The nanobody covers a mixed surface on a YceI family protein from Chitinophagaceae: a polar, largely helical stretch beside loops bearing leucine, methionine and phenylalanine. The structures and outcomes described here are all computed predictions, untested at the bench.

Target: MTRINPFRLLIALPLIFAATTISAQPVHKTASYEIVLKGTSNLHDWSMKAAGAGLEANFTVLPTKIASVNPPMIFNLPVKSLKSNESSMDSRAYNALNANKFPNITFRLVSAVTGAATGNHAPVRANGQLTISGTTRDIVLNATTVTNPDGSVQITGTQTIRFSEYGLKAPSFMLGALRCGDELTITYNVRFN

Starting nanobody: QVQLVESGGGLVQAGGSLKVSCAASGRTLSTQSVAWFRQAPGKEREFVSGILSGGSTLYADSVKGRFTISRDNTKNTVSLQMDSLKPEDTAVYYCAAFFLIETEDGFSVEEYYWGQGTQVTVSS

Predicted complex (target, then binder):
């Protein structure tokens, strides 16, 4: 009678579970942009627009979303690219901004934090420095990002500033008949491809 | 040098209409901002209406819907059509033209010129 050995040595081959790690990827992109400035006056609300291309930014991305917006990013907006529907208003804005001495409004990114995504949307809080007419102020931008299937990224937001915060007087003309309010609302729409 | 001359003032009954005109000589108004101001006895001069260099129009609240500003580039004039006139519209009406002059430094400065005024009297 052959005794059955109750102990079988099982050679357990290690199952190497390849843990799929999702790695963030650095990506360099260039952007087109549209900037809309809106303000008030004693007679009517007003707006100016600028559009252009060639803004460059570096991202850290995951397959379906932006993980971060990485410094450096410097946005130079030529003051004379701001247009309204009135050339005399444009000229007065350029004088008020001292465009001959300070031809650009400059935003410099210092840091950014991306919040939790909802689908392909994620909030971004960006700390940066805004320079207008030679005066620099720290500013926080709260933006929404949209990551598209083609890899493009849309960044939108709205920010309020005041002329007086930058040591400026709001524009006026026609012997003070038209006086702009101190507050500006900046709406930005930036598309990185 | 520019000279501005207002015309078309006069006496009118309440509810009536007048048209005042501002004619320029020496320089064109076609690309300039032009405004109407008025001054009643014992009061400060106040803005009434303006037309900007690009053609946008502005009105003080007290005249909006009753007054219409227009530009005629062939006559080098800016006019103010005043309808539904009230006794409180009684004033001397002045036009002013605003010229942007570019300096050698590339800075723009505003020069302005007044007309002599035209009397508008609205009787009750």
């Amino acid at each position: 009678m052959t005794r059955i050995n109750p102990f079988r040595l099982l050679i357990a081959l290690p199952l190497i579970f390849a843990a799929t790690t999702i790695s963030a990827q650095p990506v360099h992109k260039t952007a087109s942009y549209e900037i809309v400035l809106k303000g008030t006056s004693n007679l009517h609300d007003w707006s100016m627009k600028a559009a252009g291309a060639g803004l460059e930014a570096n991202f850290t991305v995951l397959p379906t979303k932006i993980a971060s917006v990485n410094p450096p990013m410097i946005f130079n907006l030529p003051v004379k690219s701001l247009k309204s529907n009135e050339s005399s208003m444009d000229s007065r804005a350029y004088n008020a901004l001292n465009a001959n001495k300070f031809p650009n409004i400059t935003f410099r990114l210092v840091s950014a934090v991306t919040g939790a995504a909802t689908g392909n949307h994620a909030p971004v809080r960006a700390n940066g420095q805004l320079t207008i007419s030679g005066t620099t102020r720290d500013i926080v931008l709260n933006a929404t990002t949209v990551t598209n299937p083609d890899g493009s990224v849309q960044i939108t937001g709205t920010q309020t500033i005041r002329f007086s915060e930058y040591g400026l007087k709001a524009p006026s003309f026609m012997l003070g008949a038209l006086r702009c309010g101190d507050e500006l609302t900046i709406t930005y729409n930036v598309r990185f491809n | 040098q520019v000279q501005l001359v207002e015309s078309g003032g006069g006496l009118v009954q309440a509810g009536g209409s007048l048209k005042v005109s501002c004619a320029a000589s020496g320089r064109t108004l076609s690309t300039q901002s032009v405004a109407w101001f008025r001054q009643a006895p014992g009061k400060e001069r106040e803005f009434v209406s303006g037309i900007l260099s690009g053609g946008s129009t502005l009105y003080a609240d007290s005249v909006k819907g009753r007054f219409t500003i227009s530009r005629d580039n062939t006559k080098n004039t800016v006019s103010l059509q005043m309808d539904s006139l009230k006794p409180e519209d009684t004033a001397v009406y002045y036009c002013a033209a605003f010229f942007l002059i570019e300096t050698e430094d590339g800075f723009s400065v505003e020069e302005y010129y007044w007309g002599q005024g035209t009397q508008v009297t609205v009787s009750s």

Numbering runs sequentially along each chain, with no antibody scheme. At the start, CDR2 hydrogen-bonds to target Glu86, CDR3 reaches target Arg92, Asn95 and Met174, and framework aromatics meet target Leu43, Leu175 and Ala177. Each trial alters the best nanobody so far, the working design, and is compared with it.

The first trial, aspartate 105 to tyrosine in CDR3, is predicted to weaken binding. The aspartate only grazes target Asn100, whereas the tyrosine meets target Ser84 and Asn85 and makes a backbone hydrogen bond with Ser47. These added contacts do not explain the loss, and the aspartate stays.

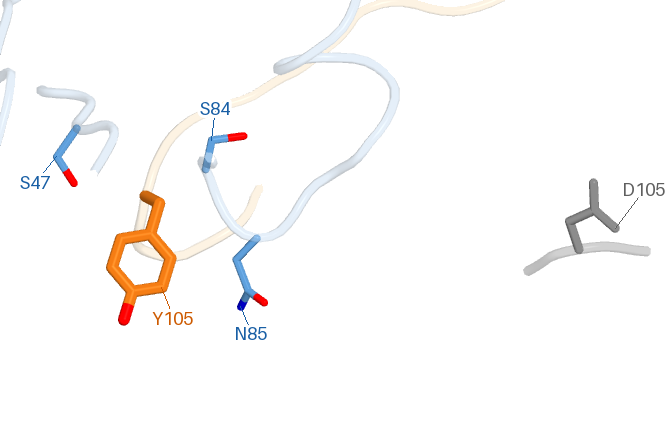
Aspartate 105 (gray, overlaid on the new pose) to tyrosine (orange), with target Ser47, Ser84 and Asn85 (blue). Throughout, dashed lines are the polar contacts of just the one model drawn; only those that persist from model to model count as bonds in the text.

Changing glycine 55 to aspartate in CDR2 and serine 108 to tyrosine in CDR3 gives a better predicted binder, and both are kept. Tyr108 preserves the backbone hydrogen bond to target Asn95 and adds packing against that residue and Ser91. Gly55 brushes target Glu86, while Asp55 finds no steady partner. The ring is the likelier contributor, but the replacements come together and the pose shifts.

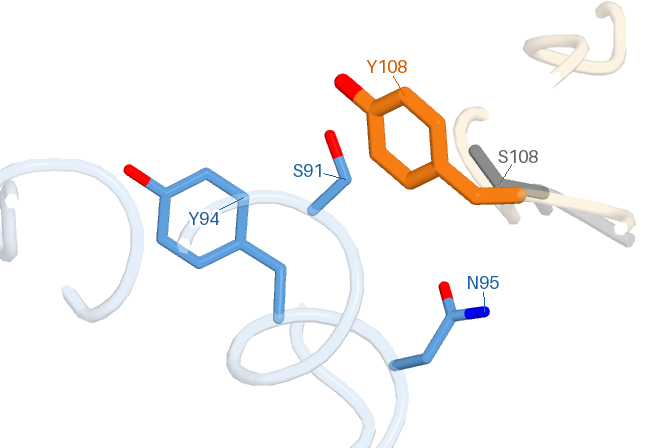
Serine 108 to tyrosine, with target Ser91, Tyr94 and Asn95.

Glutamate 110 to tryptophan, in CDR3, is expected to enhance affinity and is carried forward. A salt bridge to target Arg92 gives way to a hydrogen bond with Ser88 and packing against Ser88, Ser91, Arg92 and Phe173. The broad indole probably pays for the lost charge pair by spanning the helix and the hydrophobic loop.

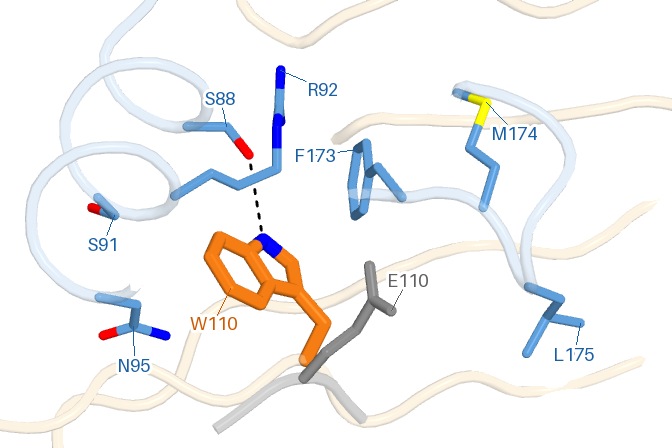
Glutamate 110 to tryptophan, with target Ser88, Ser91, Arg92 and Phe173.

Phenylalanine 107 to tyrosine, also in CDR3, leaves predicted binding about the same. Either ring rests against target Asn100, and the tyrosine's added hydrogen bond to target Asn98 brings no clear benefit. It is not adopted here.

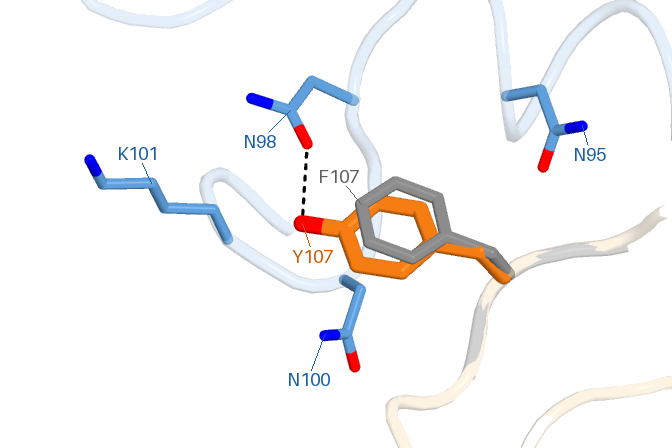
Phenylalanine 107 to tyrosine, with target Asn98 and Asn100.

Serine 53 to glycine and glycine 54 to phenylalanine in CDR2, with leucine 100 to phenylalanine in CDR3, make a poorer predicted binder and are dropped. Phe54 lies more fully against target Asn85 and Glu86, but Gly53 cannot make the serine's side-chain hydrogen bonds to target Glu86 and Ser88. Binder residue 100 also trades target Ser91 for Ser88, so the blame cannot be assigned.

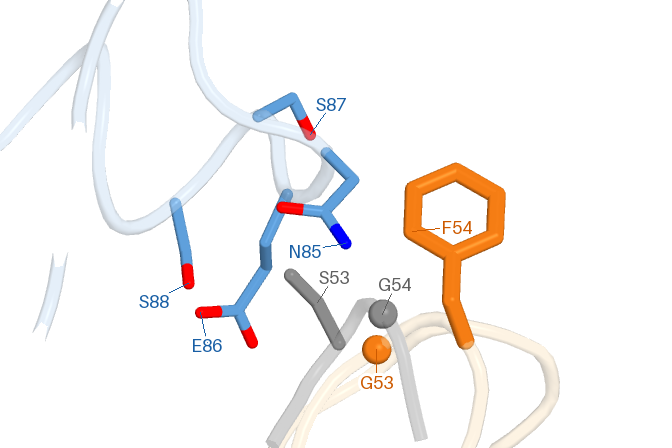
Serine 53 to glycine and glycine 54 to phenylalanine, with target Asn85 through Ser88.

In CDR2, leucine 52 to phenylalanine is expected to reduce affinity. The ring keeps the leucine's contacts with target Glu86 and Phe173 and adds Met174 and Leu178, but binder Trp110 loses its hydrogen bond to target Ser88. The extra bulk may disturb the neighbouring fit, and leucine remains.

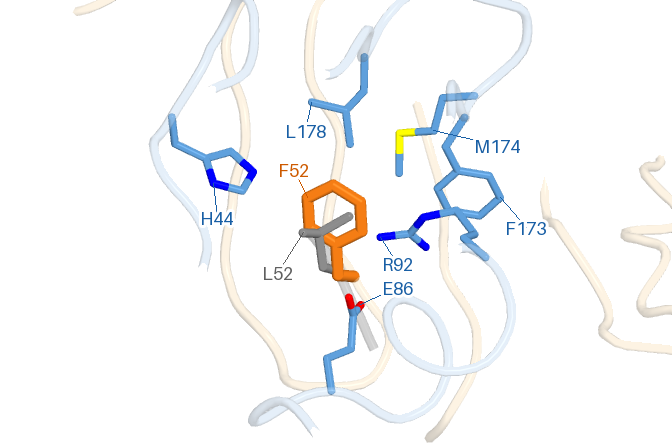
Leucine 52 to phenylalanine, with target Glu86, Phe173, Met174 and Leu178.

Tyrosine 108 to glutamine is predicted to weaken binding greatly, so the tyrosine stays. The backbone hydrogen bond to target Asn95 survives, but packing against Ser91, Tyr94 and Asn95 disappears, as do some CDR2 contacts with target Glu86. This single replacement suggests that an aromatic face against the helix supplies something a flexible polar chain cannot.

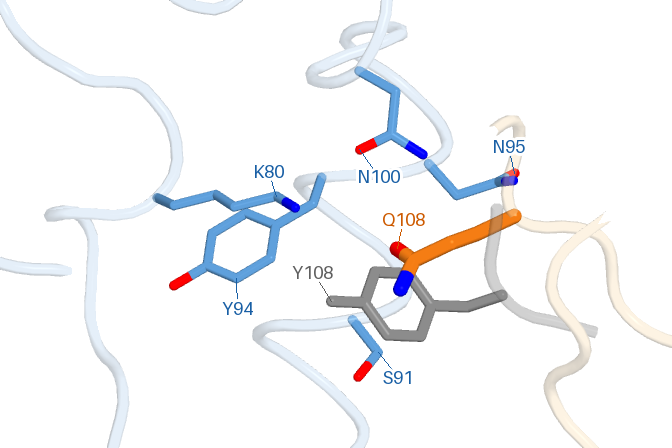
Tyrosine 108 to glutamine, with target Ser91, Tyr94 and Asn95.

The next trial combines leucine 58 to valine in CDR2, phenylalanine 107 to tyrosine and tryptophan 110 to glutamate, giving a poorer predicted binder that is set aside. Val58 still meets target Leu43 and His44, and Tyr107 again bonds to target Asn98. Glu110 recovers the salt bridge to target Arg92 but gives up the indole's packing, the likeliest cost given the earlier comparison at this position.

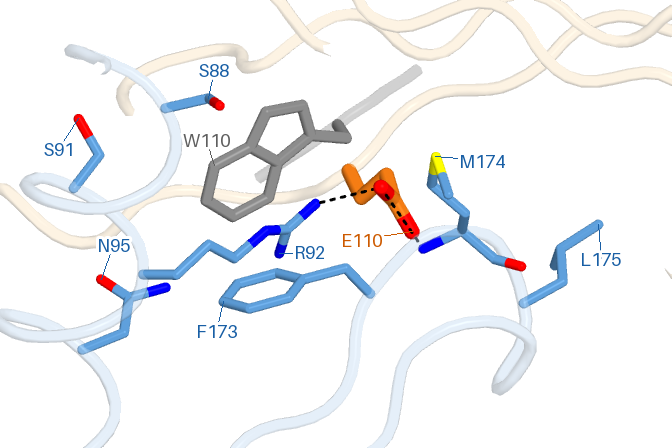
Tryptophan 110 to glutamate, with target Arg92, Phe173 and Met174.

Together, aspartate 55 to glycine, serine 56 to threonine and phenylalanine 107 to tyrosine are predicted to strengthen binding, and all enter the working design. Where Asp55 and Ser56 hardly engage the target, Gly55 and Thr56 both hydrogen-bond to its Glu86. Binder Ser53 gains bonds to target Ser87 and Ser88, and Tyr107 bonds to target Asn98 and Asn100. Since Tyr107 alone is neutral, the gain plausibly involves CDR2, perhaps through removal of a negative charge near the target's glutamate.

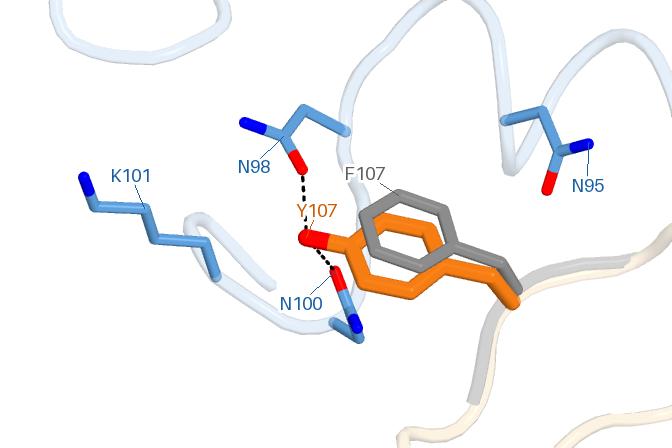
Phenylalanine 107 to tyrosine, with target Asn95, Asn98, Asn100 and Lys101.

Serine 33 to aspartate, in CDR1, is expected to reduce affinity and is not kept. The serine touches target Phe173, whereas the aspartate meets Met174 and hydrogen-bonds to Ser88. Binder Ser53 and Gly55 each lose a bond to target Glu86, suggesting that the new side chain unsettles CDR2.

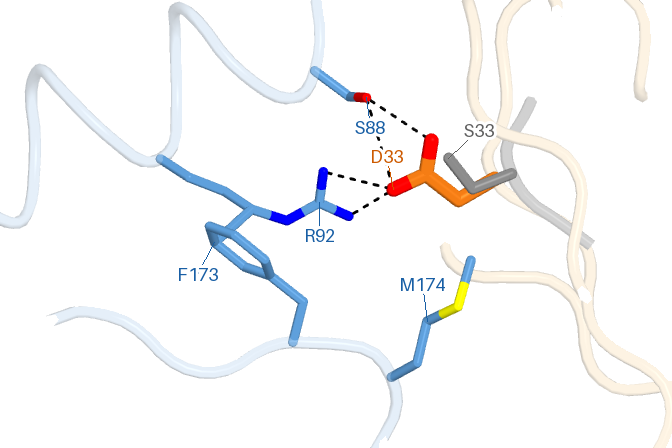
Serine 33 to aspartate, with target Ser88, Phe173 and Met174.

Glycine 54 to histidine, leucine 100 to glutamine and tyrosine 107 to histidine yield a far poorer predicted binder, which is discarded. His54 exchanges a backbone bond to target Glu86 for a bond to Asn85 and packing against both. Gln100 lets go of target Ser91, and His107 of target Asn98 and Asn100. With both loops affected, no single cause stands out.

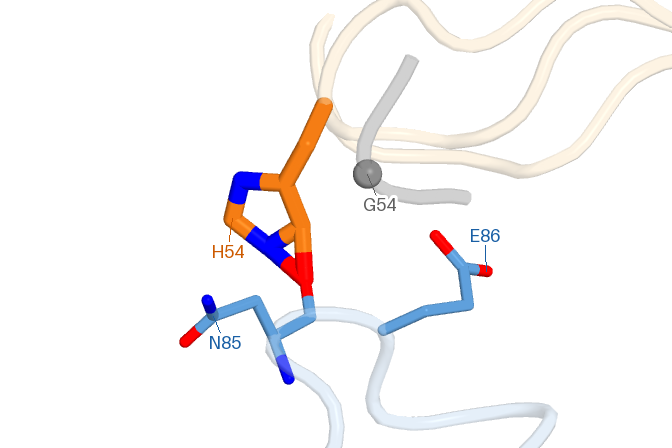
Glycine 54 to histidine, with target Asn85 and Glu86.

With valine 109 to threonine in CDR3, expected affinity is essentially unchanged. Neither residue makes steady contact with the target, which probably explains the tolerance. The working design keeps valine.

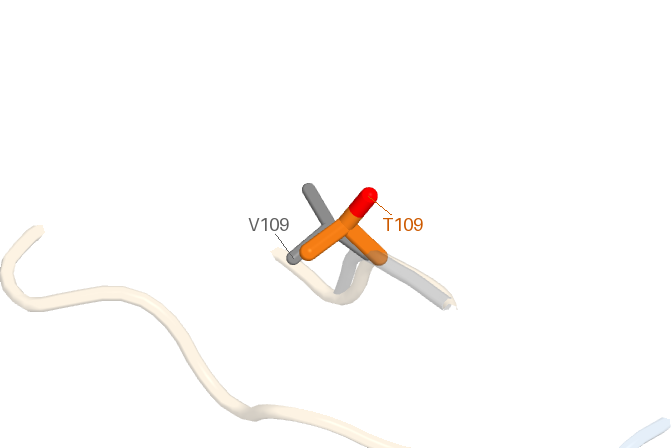
Valine 109 to threonine, with no target residue close enough to draw.

Glycine 50 to aspartate and serine 53 to glutamate in CDR2, plus glycine 106 to proline in CDR3, are predicted to weaken binding sharply and are rejected. Beforehand, the glycines only skim the target, while Ser53 bonds to target Glu86, Ser87 and Ser88. The variant cannot be placed reliably, so charge repulsion from Glu86 or a backbone strained by proline remains conjecture.

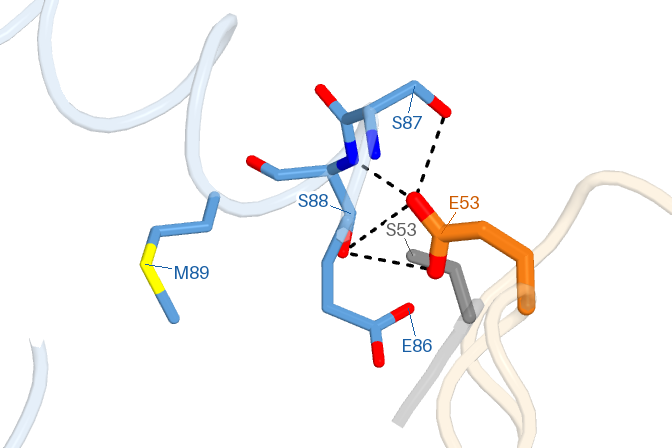
Serine 53 to glutamate, with target Glu86, Ser87 and Ser88.

Serine 33 to isoleucine, tyrosine 107 to glycine and tyrosine 108 to glycine are expected to reduce affinity, and none is retained. Residue 33 trades target Phe173 for Ser88 and Met174. Gly107 makes a backbone bond to target Asn95, but the packing of both tyrosines is gone, which probably contributes to the loss.

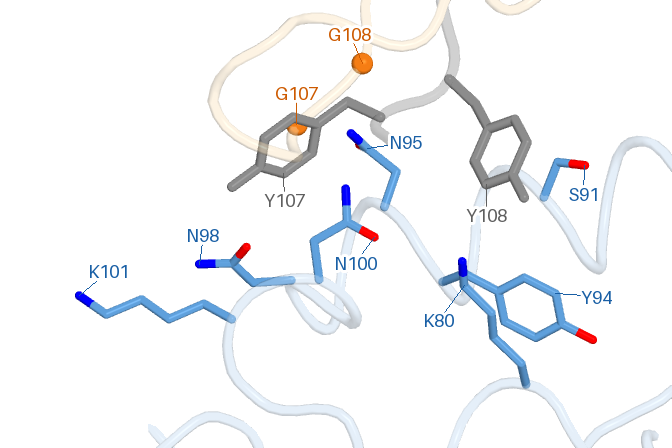
Tyrosines 107 and 108 to glycine, with target Ser91, Tyr94, Asn95, Asn98 and Asn100.

Leucine 58 to glutamate, with phenylalanine 98 to tyrosine and glycine 106 to leucine in CDR3, produces a much poorer predicted binder. In the working design, Leu58 lies against target Leu43 and His44, Phe98 against target Phe173, Met174 and Leu175, and Gly106 just reaches target Asn100. Added polarity may suit the hydrophobic patches badly, but there is no trustworthy model of the new contacts.

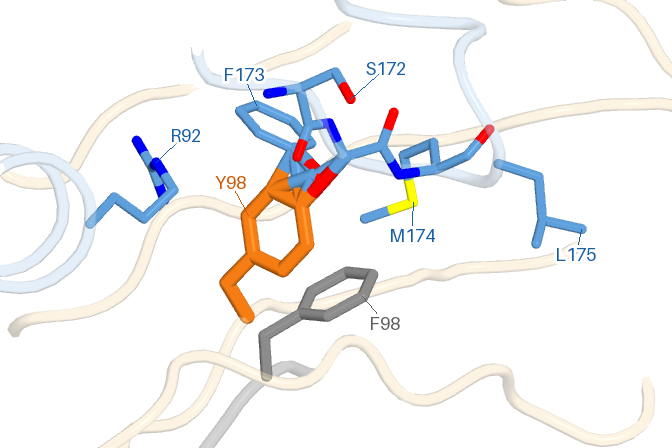
Phenylalanine 98 to tyrosine, with target Phe173, Met174 and Leu175.

The working design therefore stands as the overall best, carrying serine 56 to threonine, phenylalanine 107 to tyrosine, serine 108 to tyrosine and glutamate 110 to tryptophan. It is a far better predicted binder than the start, and its interface is modelled with confidence.

Final nanobody: QVQLVESGGGLVQAGGSLKVSCAASGRTLSTQSVAWFRQAPGKEREFVSGILSGGTTLYADSVKGRFTISRDNTKNTVSLQMDSLKPEDTAVYYCAAFFLIETEDGYYVWEYYWGQGTQVTVSS

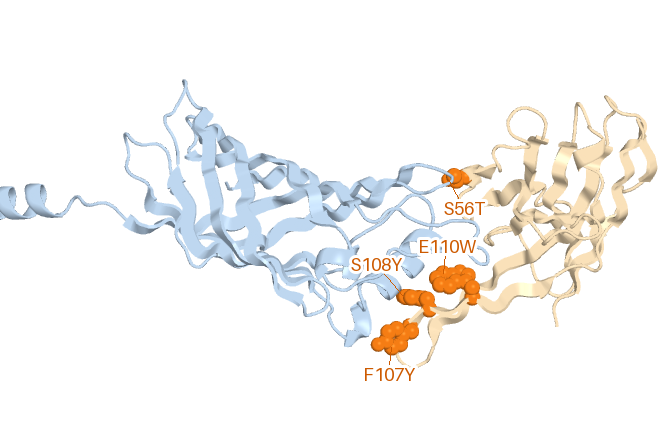
The final complex, with the target pale blue, the binder pale orange and side chains that differ from the start as orange spheres.

Against this target, the predictions favor large aromatics along the helix. The clearest cases are binder Tyr108, over target Ser91, Tyr94 and Asn95, and binder Trp110, between target Arg92 and Phe173; position 107 accepts phenylalanine or tyrosine. Around target Glu86 they favor a small, uncharged, hydrogen-bonding CDR2 stretch of Ser53, Gly54, Gly55 and Thr56, although that evidence comes from combined replacements. Binder Phe47, Leu52, Leu58, Phe98, Tyr112 and Trp114 cover the hydrophobic loops, though most are never varied alone. The predictions argue against new acidic residues at position 33 or, less certainly, in CDR2, against an aromatic ring at 52 or 105, and against removing the CDR3 rings. An added contact is no sure gain, especially when it disturbs those already in place.